# Side-chain replacements in a minibinder against FliS

The target was FliS from Bacillota, a chaperone that binds flagellin before its export.

Target sequence: MKDSLYSQYSLNAVMTASPGELTLMLFNGAVRFIRQGLNFAEEKNIEGAHNAIIRAQEIIQHLNGTLNMDYEVSKNLAMLYDYIVRRLTEANIKKDGQILKEALDLVEDLRNTWAEALKLAGPASAAGL

Starting binder, 66 residues: MTKKEIKELAIKYFDQIEAGELTMADLLEKMAKMSEDDQIDLALEITGLMPKNGWDVSEPGSNKNQ

Predicted starting complex, target first:
């Protein structure tokens, strides 16, 4: 924890949920759509798999577009988002469940890391919005 | 909801948040009553209106990843 920075902020100044909760919803949505795509691919439902994977890609591409590229971490995130979209594209072409599982693991890791970051950035993030 | 309805609702809620008339907690409560697909679509539209951010924007001056 960055104890000196967070201990200086007044927690009573802003007690609202941060915009990051919307981003968490988007990660959760991407996870759900990749899982749906995996299920449809296993059922040989090509149209269902395609539609689910496209929805997941739309979310990841959107998150990439929300990045402020002035931050070094955003450059790394953009590369990871690009990779995920490319893996989802290949999985969609091949209807390959292994590639879908790889993409799912990556998006779940991002979601979990974002959720942890939200806990650390709670009132301070809302105050700094 | 239709795409047009979602876009109109996103602008309404975003404007209310900027004006201090709606909190993010109020927004999340309203969204929880919507279908999951509508929640995702609304979140896409609202985050598209917000200022861009980085992974760790809540910690000024830090480049350390958590």
């Amino acid at each position: 924890m960055k104890d000196s920075l967070y201990s200086q902020y007044s927690l009573n100044a802003v007690m609202t949920a941060s915009p990051g909760e919307l981003t968490l919803m988007l990660f959760n949505g991407a996870v759900r759509f990749i899982r749906q795509g995996l299920n449809f691919a296993e059922e040989k439902n090509i149209e269902g798999a395609h539609n689910a994977i496209i929805r997941a890609q739309e979310i990841i591409q959107h998150l990439n577009g929300t990045l402020n590229m002035d931050y070094e971490v955003s450059k790394n995130l953009a590369m990871l988002y690009d990779y995920i979209v490319r893996r989802l594209t290949e999985a969609n072409i091949k209807k390959d469940g292994q590639i879908l599982k790889e993409a799912l693991d990556l998006v779940e890791d991002l979601r979990n890391t974002w959720a942890e970051a939200l806990k650390l950035a709670g009132p301070a993030s809302a105050a700094g919005l | 909801m239709t795409k047009k309805e979602i876009k109109e609702l996103a602008i309404k809620y975003f404007d209310q948040i900027e004006a201090g008339e709606l909190t993010m907690a109020d927004l999340l409560e309203k969204m929880a009553k919507m279908s999951e697909d509508d929640q995702i679509d609304l979140a896409l539209e609202i985050t598209g209106l917000m200022p861009k951010n980085g992974w760790d924007v809540s910690e000024p001056g830090s480049n350390k990843n958590q």

The site was mostly helical and included target residues L22, M25, L26, R32, F33, R55, I59 and H62, along with loop residues such as A17, L67 and Y71. The binder met it with its second and third helices and the loop that followed.

All structures and outcomes here were computed, with each model judged at its interface, and none was measured. Every replacement was made in the binder and compared with the running best, initially the starting design.

## 1. D37→W + D41→Y

Both aspartates sat in binder helix 3, where D37 formed a salt bridge with target R32 and D41 with target R55. Predicted affinity decreased sharply. W37 lay against target F33 and Q36, Y41 only grazed target F33 and R55, and the binder shifted. Aromatic rings probably could not make up for the lost charge pairing, though neither replacement was tested alone.

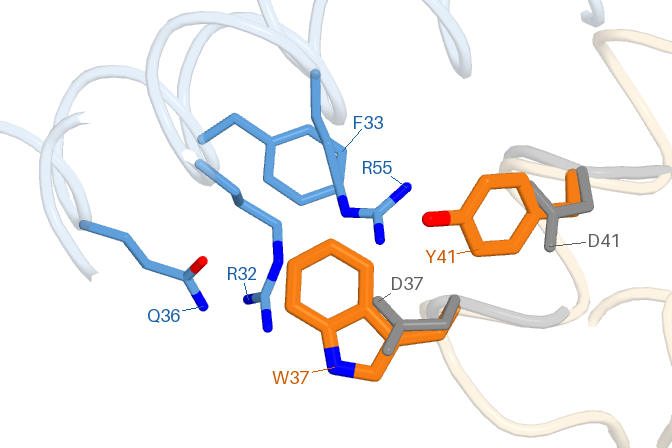
D37→W + D41→Y near target R32, F33, Q36 and R55, with old side chains in gray, new ones in orange and target residues in blue. Dashes in these pictures mark polar contacts in a single prediction; only those that persist from model to model count as bonds in the text.

## 2. E36→D + I40→Y

In helix 3, E36 paired with target R32, while I40 rested on target G29, F33 and I59. The combination was predicted to be very harmful. D36 kept its salt bridge, but binder D37 lost its own, and Y40 traded target I59 for M25. The tyrosine may have been too bulky, although the shorter acid could also have contributed.

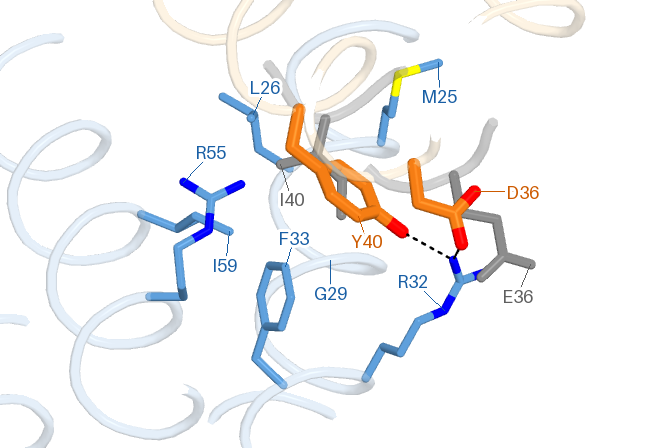
E36→D + I40→Y beside target M25, G29, R32, F33 and I59.

## 3. K3→E

K3, in helix 1, had no lasting contact with the target. Predicted affinity increased, and this design became the running best. E3 made no steady contact either, but the binder settled differently: its W55 left target W114 for P19, and its V57 and S58 reached target T66 and L67. The contacts did not explain how a distant charge reversal brought this about.

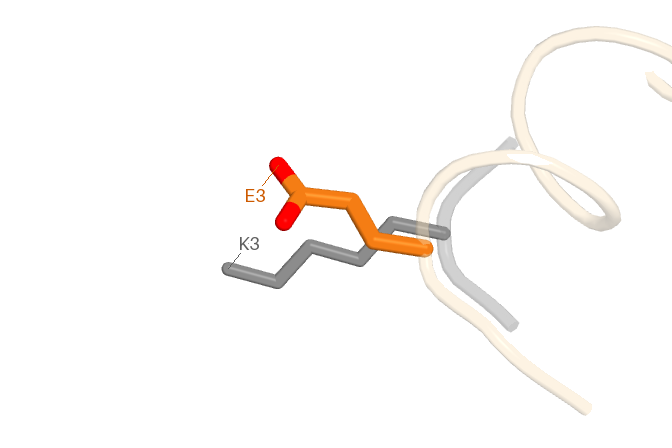
K3→E, with no target residue near enough to draw.

## 4. L27→R

L27, in helix 2, lay against target L22. Arginine here caused a large decrease in predicted affinity. R27 only brushed that leucine, and the binder moved. A charged side chain was probably a poor partner for this nonpolar surface.

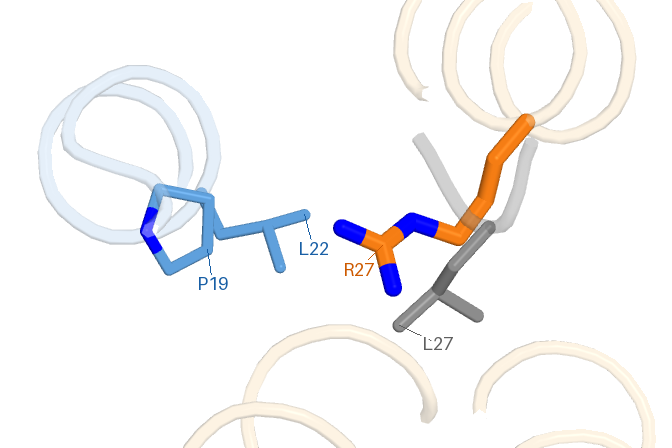
L27→R near target P19 and L22.

## 5. D37→Q + E59→D

D37 supplied a salt bridge to target R32, and E59, in the binder's loop, leaned on target Y71. Together the replacements were predicted to be strongly harmful. Neither new residue held a contact, and binder V57, S58 and P60 lost contacts as well. Removing the charge facing R32 was a plausible cause, but could not be separated from the loop change.

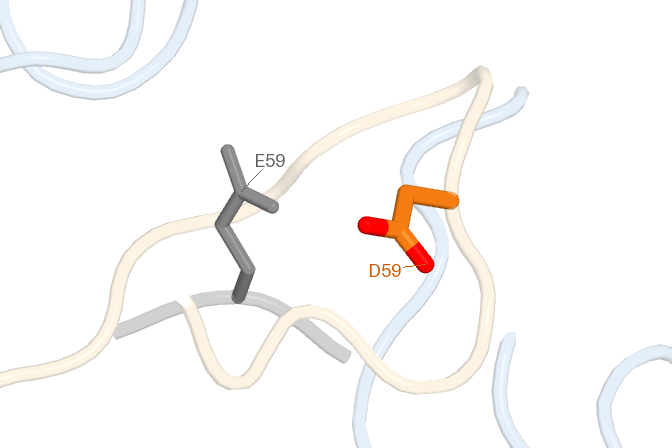
E59→D, with the old binder overlaid on the new pose and no target residue within drawing range.

## 6. M24→G + I40→V

M24, in helix 2, covered target A17, S18, P19 and L22, and I40 touched target G29, F33 and I59. Predicted affinity decreased. G24 kept just a faint contact with target A17, and V40 reached only target I59. Both replacements removed nonpolar surface, so either could have loosened the fit.

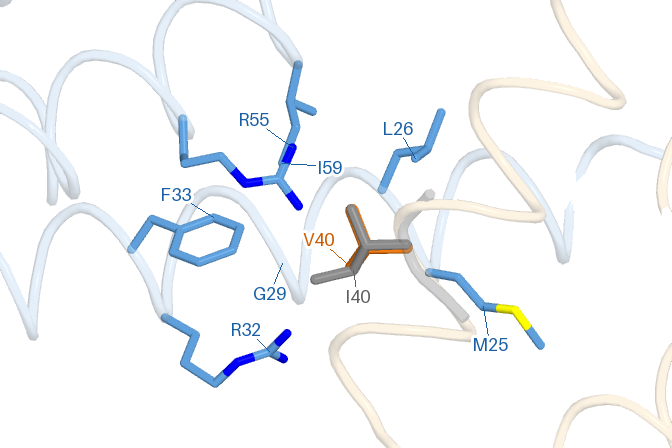
I40→V among target residues including G29, F33 and I59.

## 7. I46→V

I46, in helix 3, was another neighbour of target L22. Shortening it by a carbon was predicted to be harmful. V46 still touched that leucine, but the binder repositioned, with its M24 losing target A17 and P19 and its W55 losing P19. The larger side chain may have helped seat the helix.

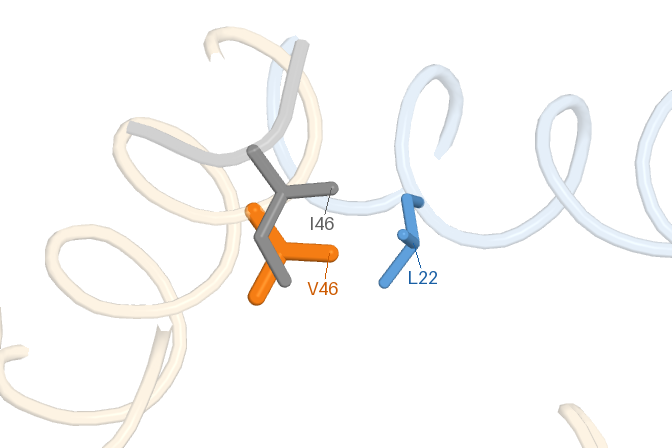
I46→V beside target L22.

## 8. L44→M

L44, in helix 3, nestled against target L26, I59 and H62, with a backbone hydrogen bond to H62. With methionine, predicted affinity decreased. M44 preserved these contacts, yet elsewhere binder L27 left target L22 and binder D37 lost its bridge to target R32. Leucine's branched shape probably positioned the helix better than a flexible, unbranched chain.

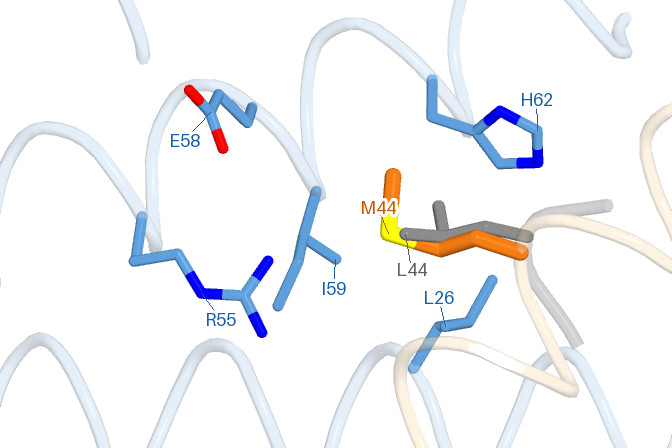
L44→M with target L26, R55, E58, I59 and H62.

## 9. L27→G + S62→N

L27 rested on target L22, whereas S62, in the binder's loop, merely skimmed target P19. Predicted affinity decreased steeply. Neither new residue kept a stable contact. Glycine offers no side chain and tends to destabilize helices, making it the likelier cause, though it was not tested alone.

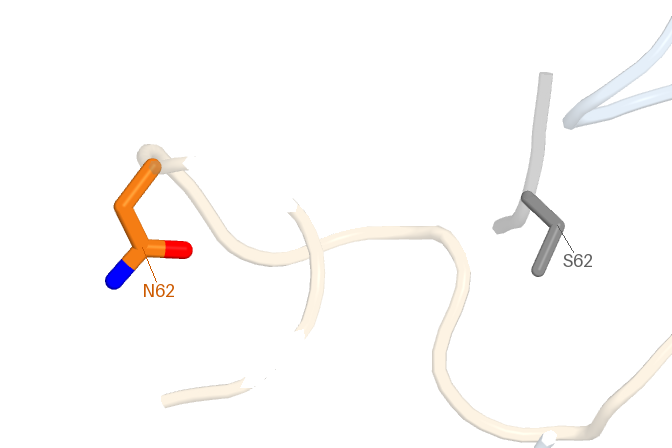
S62→N, with the old binder superposed on the new pose and no target residue close enough to show.

## 10. L27→M

Methionine replaced the leucine that faced target L22 from helix 2. This was predicted to be harmless, with about the same outcome, and the running best was retained. M27 maintained the contact, and binder L28 also reached target L22. Set beside arginine and glycine, this suggested that the position needed nonpolar bulk more than an exact shape.

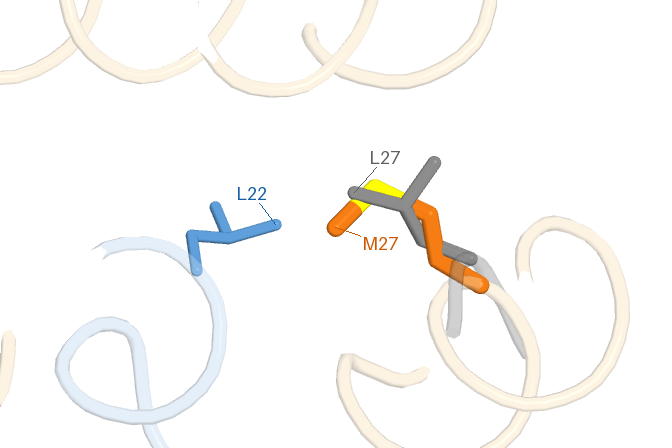
L27→M next to target L22.

## 11. I40→N

I40 occupied the patch formed by target G29, F33 and I59. Asparagine was predicted to be highly harmful. N40 retained only target I59, and the binder shifted. A polar amide was probably ill suited to this greasy patch, which tyrosine and valine had also covered incompletely.

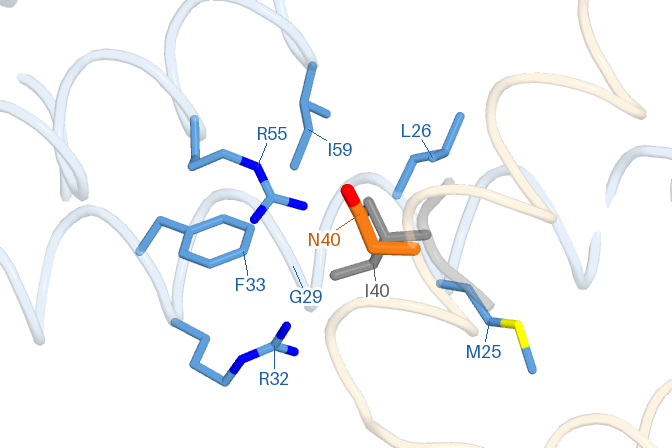
I40→N facing target residues including G29, F33 and I59.

## 12. L27→R + E36→Q

L27 contacted target L22, and E36 formed a salt bridge with target R32. A large decrease in predicted affinity followed. The binder could not be placed reliably, so no new contacts could be assigned. L27→R alone had been very harmful in the predictions, which left the contribution of Q36 unclear.

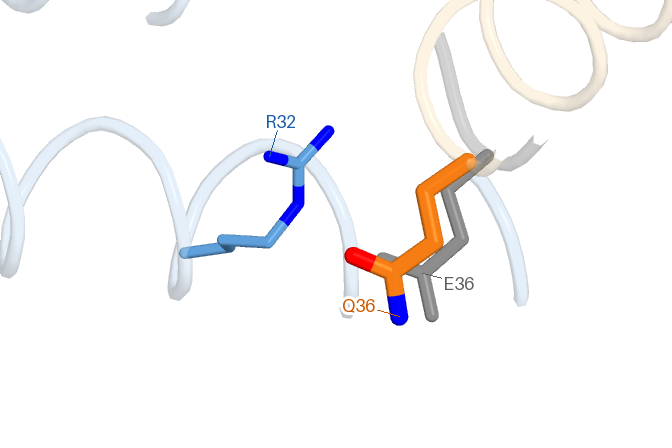
E36→Q near target R32.

## 13. E36→R + Q66→A

E36 offered a negative charge to target R32, and Q66, the binder's last residue, touched target Y71. This pair was predicted to be harmful. R36 lay against target R32, bringing like charges together, and A66 had no steady partner. Repulsion was a likely contributor, though the lost tail contact may also have mattered.

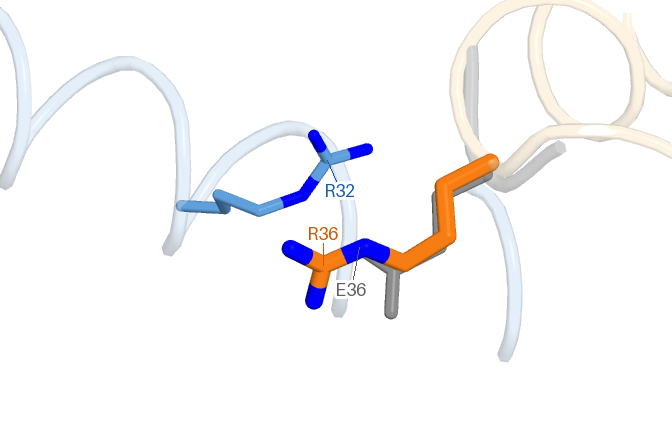
E36→R alongside target R32.

## 14. S58→D + P60→L

In the binder's loop, S58 touched target L67 and hydrogen-bonded to the backbone of target N68, while P60 sat on target W114, A117 and L118. Predicted affinity was essentially unchanged, and the replacements were not kept. D58 moved to target Y71, and L60 made no lasting contact. The loop apparently could rearrange at little cost.

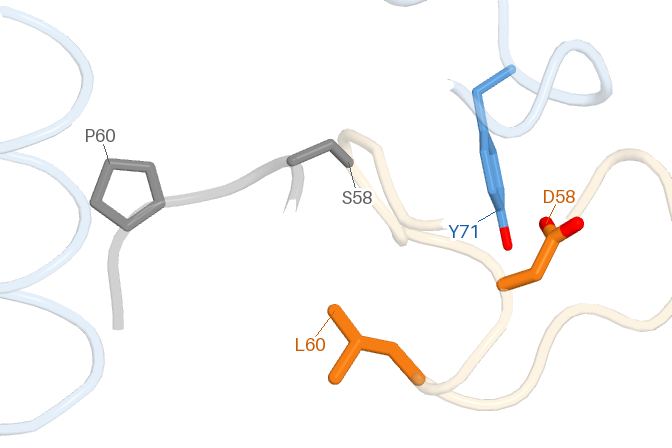
S58→D + P60→L near target Y71, with the old binder overlaid on the new pose.

## 15. L28→S + D37→S

L28, in helix 2, touched target A17, E21 and M25, and D37 paired with target R32. Predicted affinity decreased greatly. Neither serine engaged the target consistently. Nonpolar contact and a salt bridge disappeared together, and both losses probably counted.

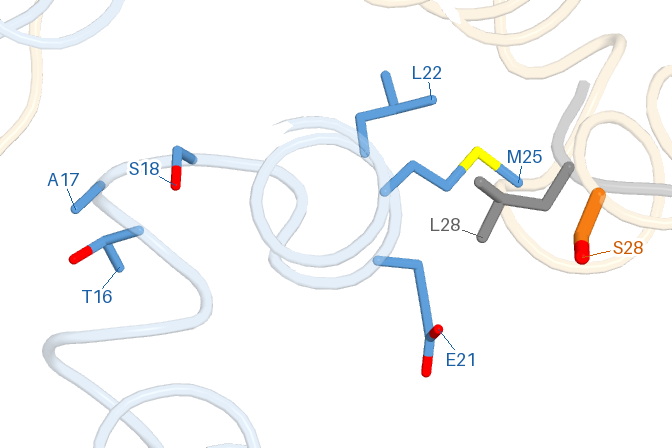
L28→S near target A17, E21, L22 and M25.

## 16. L28→H

This step changed only L28, the neighbour of target A17, E21 and M25. Histidine was predicted to be harmful. H28 kept target E21 and M25 but lost A17, while binder M24 and W55 slipped off target P19. Like serine, the polar ring probably suited this spot less well than leucine.

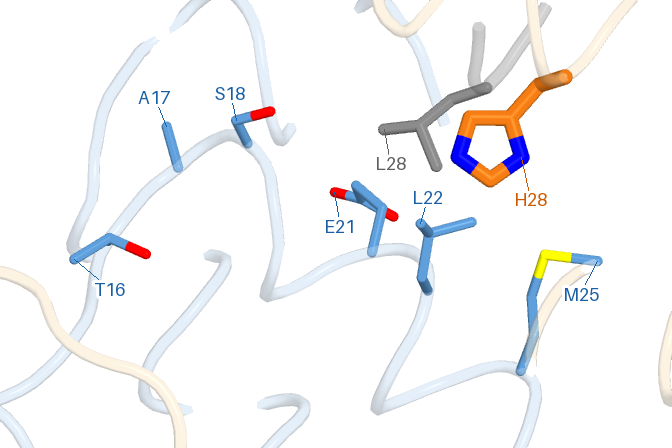
L28→H near target A17, E21, L22 and M25.

## 17. D41→G + P51→V

In helix 3, D41 formed a salt bridge with target R55, and P51 touched target T66. The combination was predicted to be helpful and became the running best. G41 made no steady contact, V51 stayed on target T66, and binder A43 gained target L22. Removing proline may have relaxed the end of the helix, but neither replacement could be credited alone.

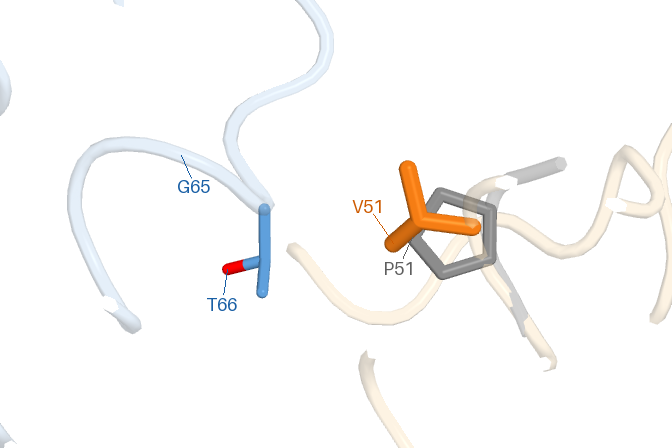
P51→V beside target G65 and T66.

## The final design

The best design overall carried K3→E + D41→G + P51→V, and its predicted affinity was far higher than the start's. Its interface was modelled with confidence, and binder D37 bridged both target R32 and R55.

Final sequence: MTEKEIKELAIKYFDQIEAGELTMADLLEKMAKMSEDDQIGLALEITGLMVKNGWDVSEPGSNKNQ

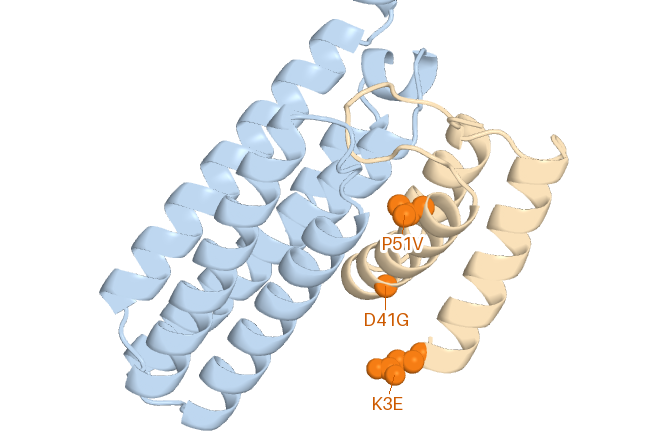
The final complex, with the target in pale blue, the binder in pale orange and side chains that differ from the start as orange spheres.

## What the target wanted from a binder

The predictions favored nonpolar side chains around target L22 and its neighbours, supplied by binder M24, L27, L28, M31 and I46. Position 27 accepted leucine or methionine, whereas leucine beat histidine at 28 and isoleucine beat valine at 46. Further along, they favored isoleucine at binder position 40, against target G29, F33 and I59, and leucine at 44, against target L26 and H62.

Acids at binder positions 36 and 37, facing target R32, also appeared favored, although every replacement there came with another. The acid at 41 was dispensable alongside V51, and the loop tolerated D58 with L60. Glutamate at position 3 was preferred over lysine for reasons the contacts left open.

The predictions argued against putting polar or charged groups on the nonpolar patches and against trimming the side chains that covered them. With less certainty, they also disfavored a bulky ring at binder position 40 and a positive charge opposite target R32.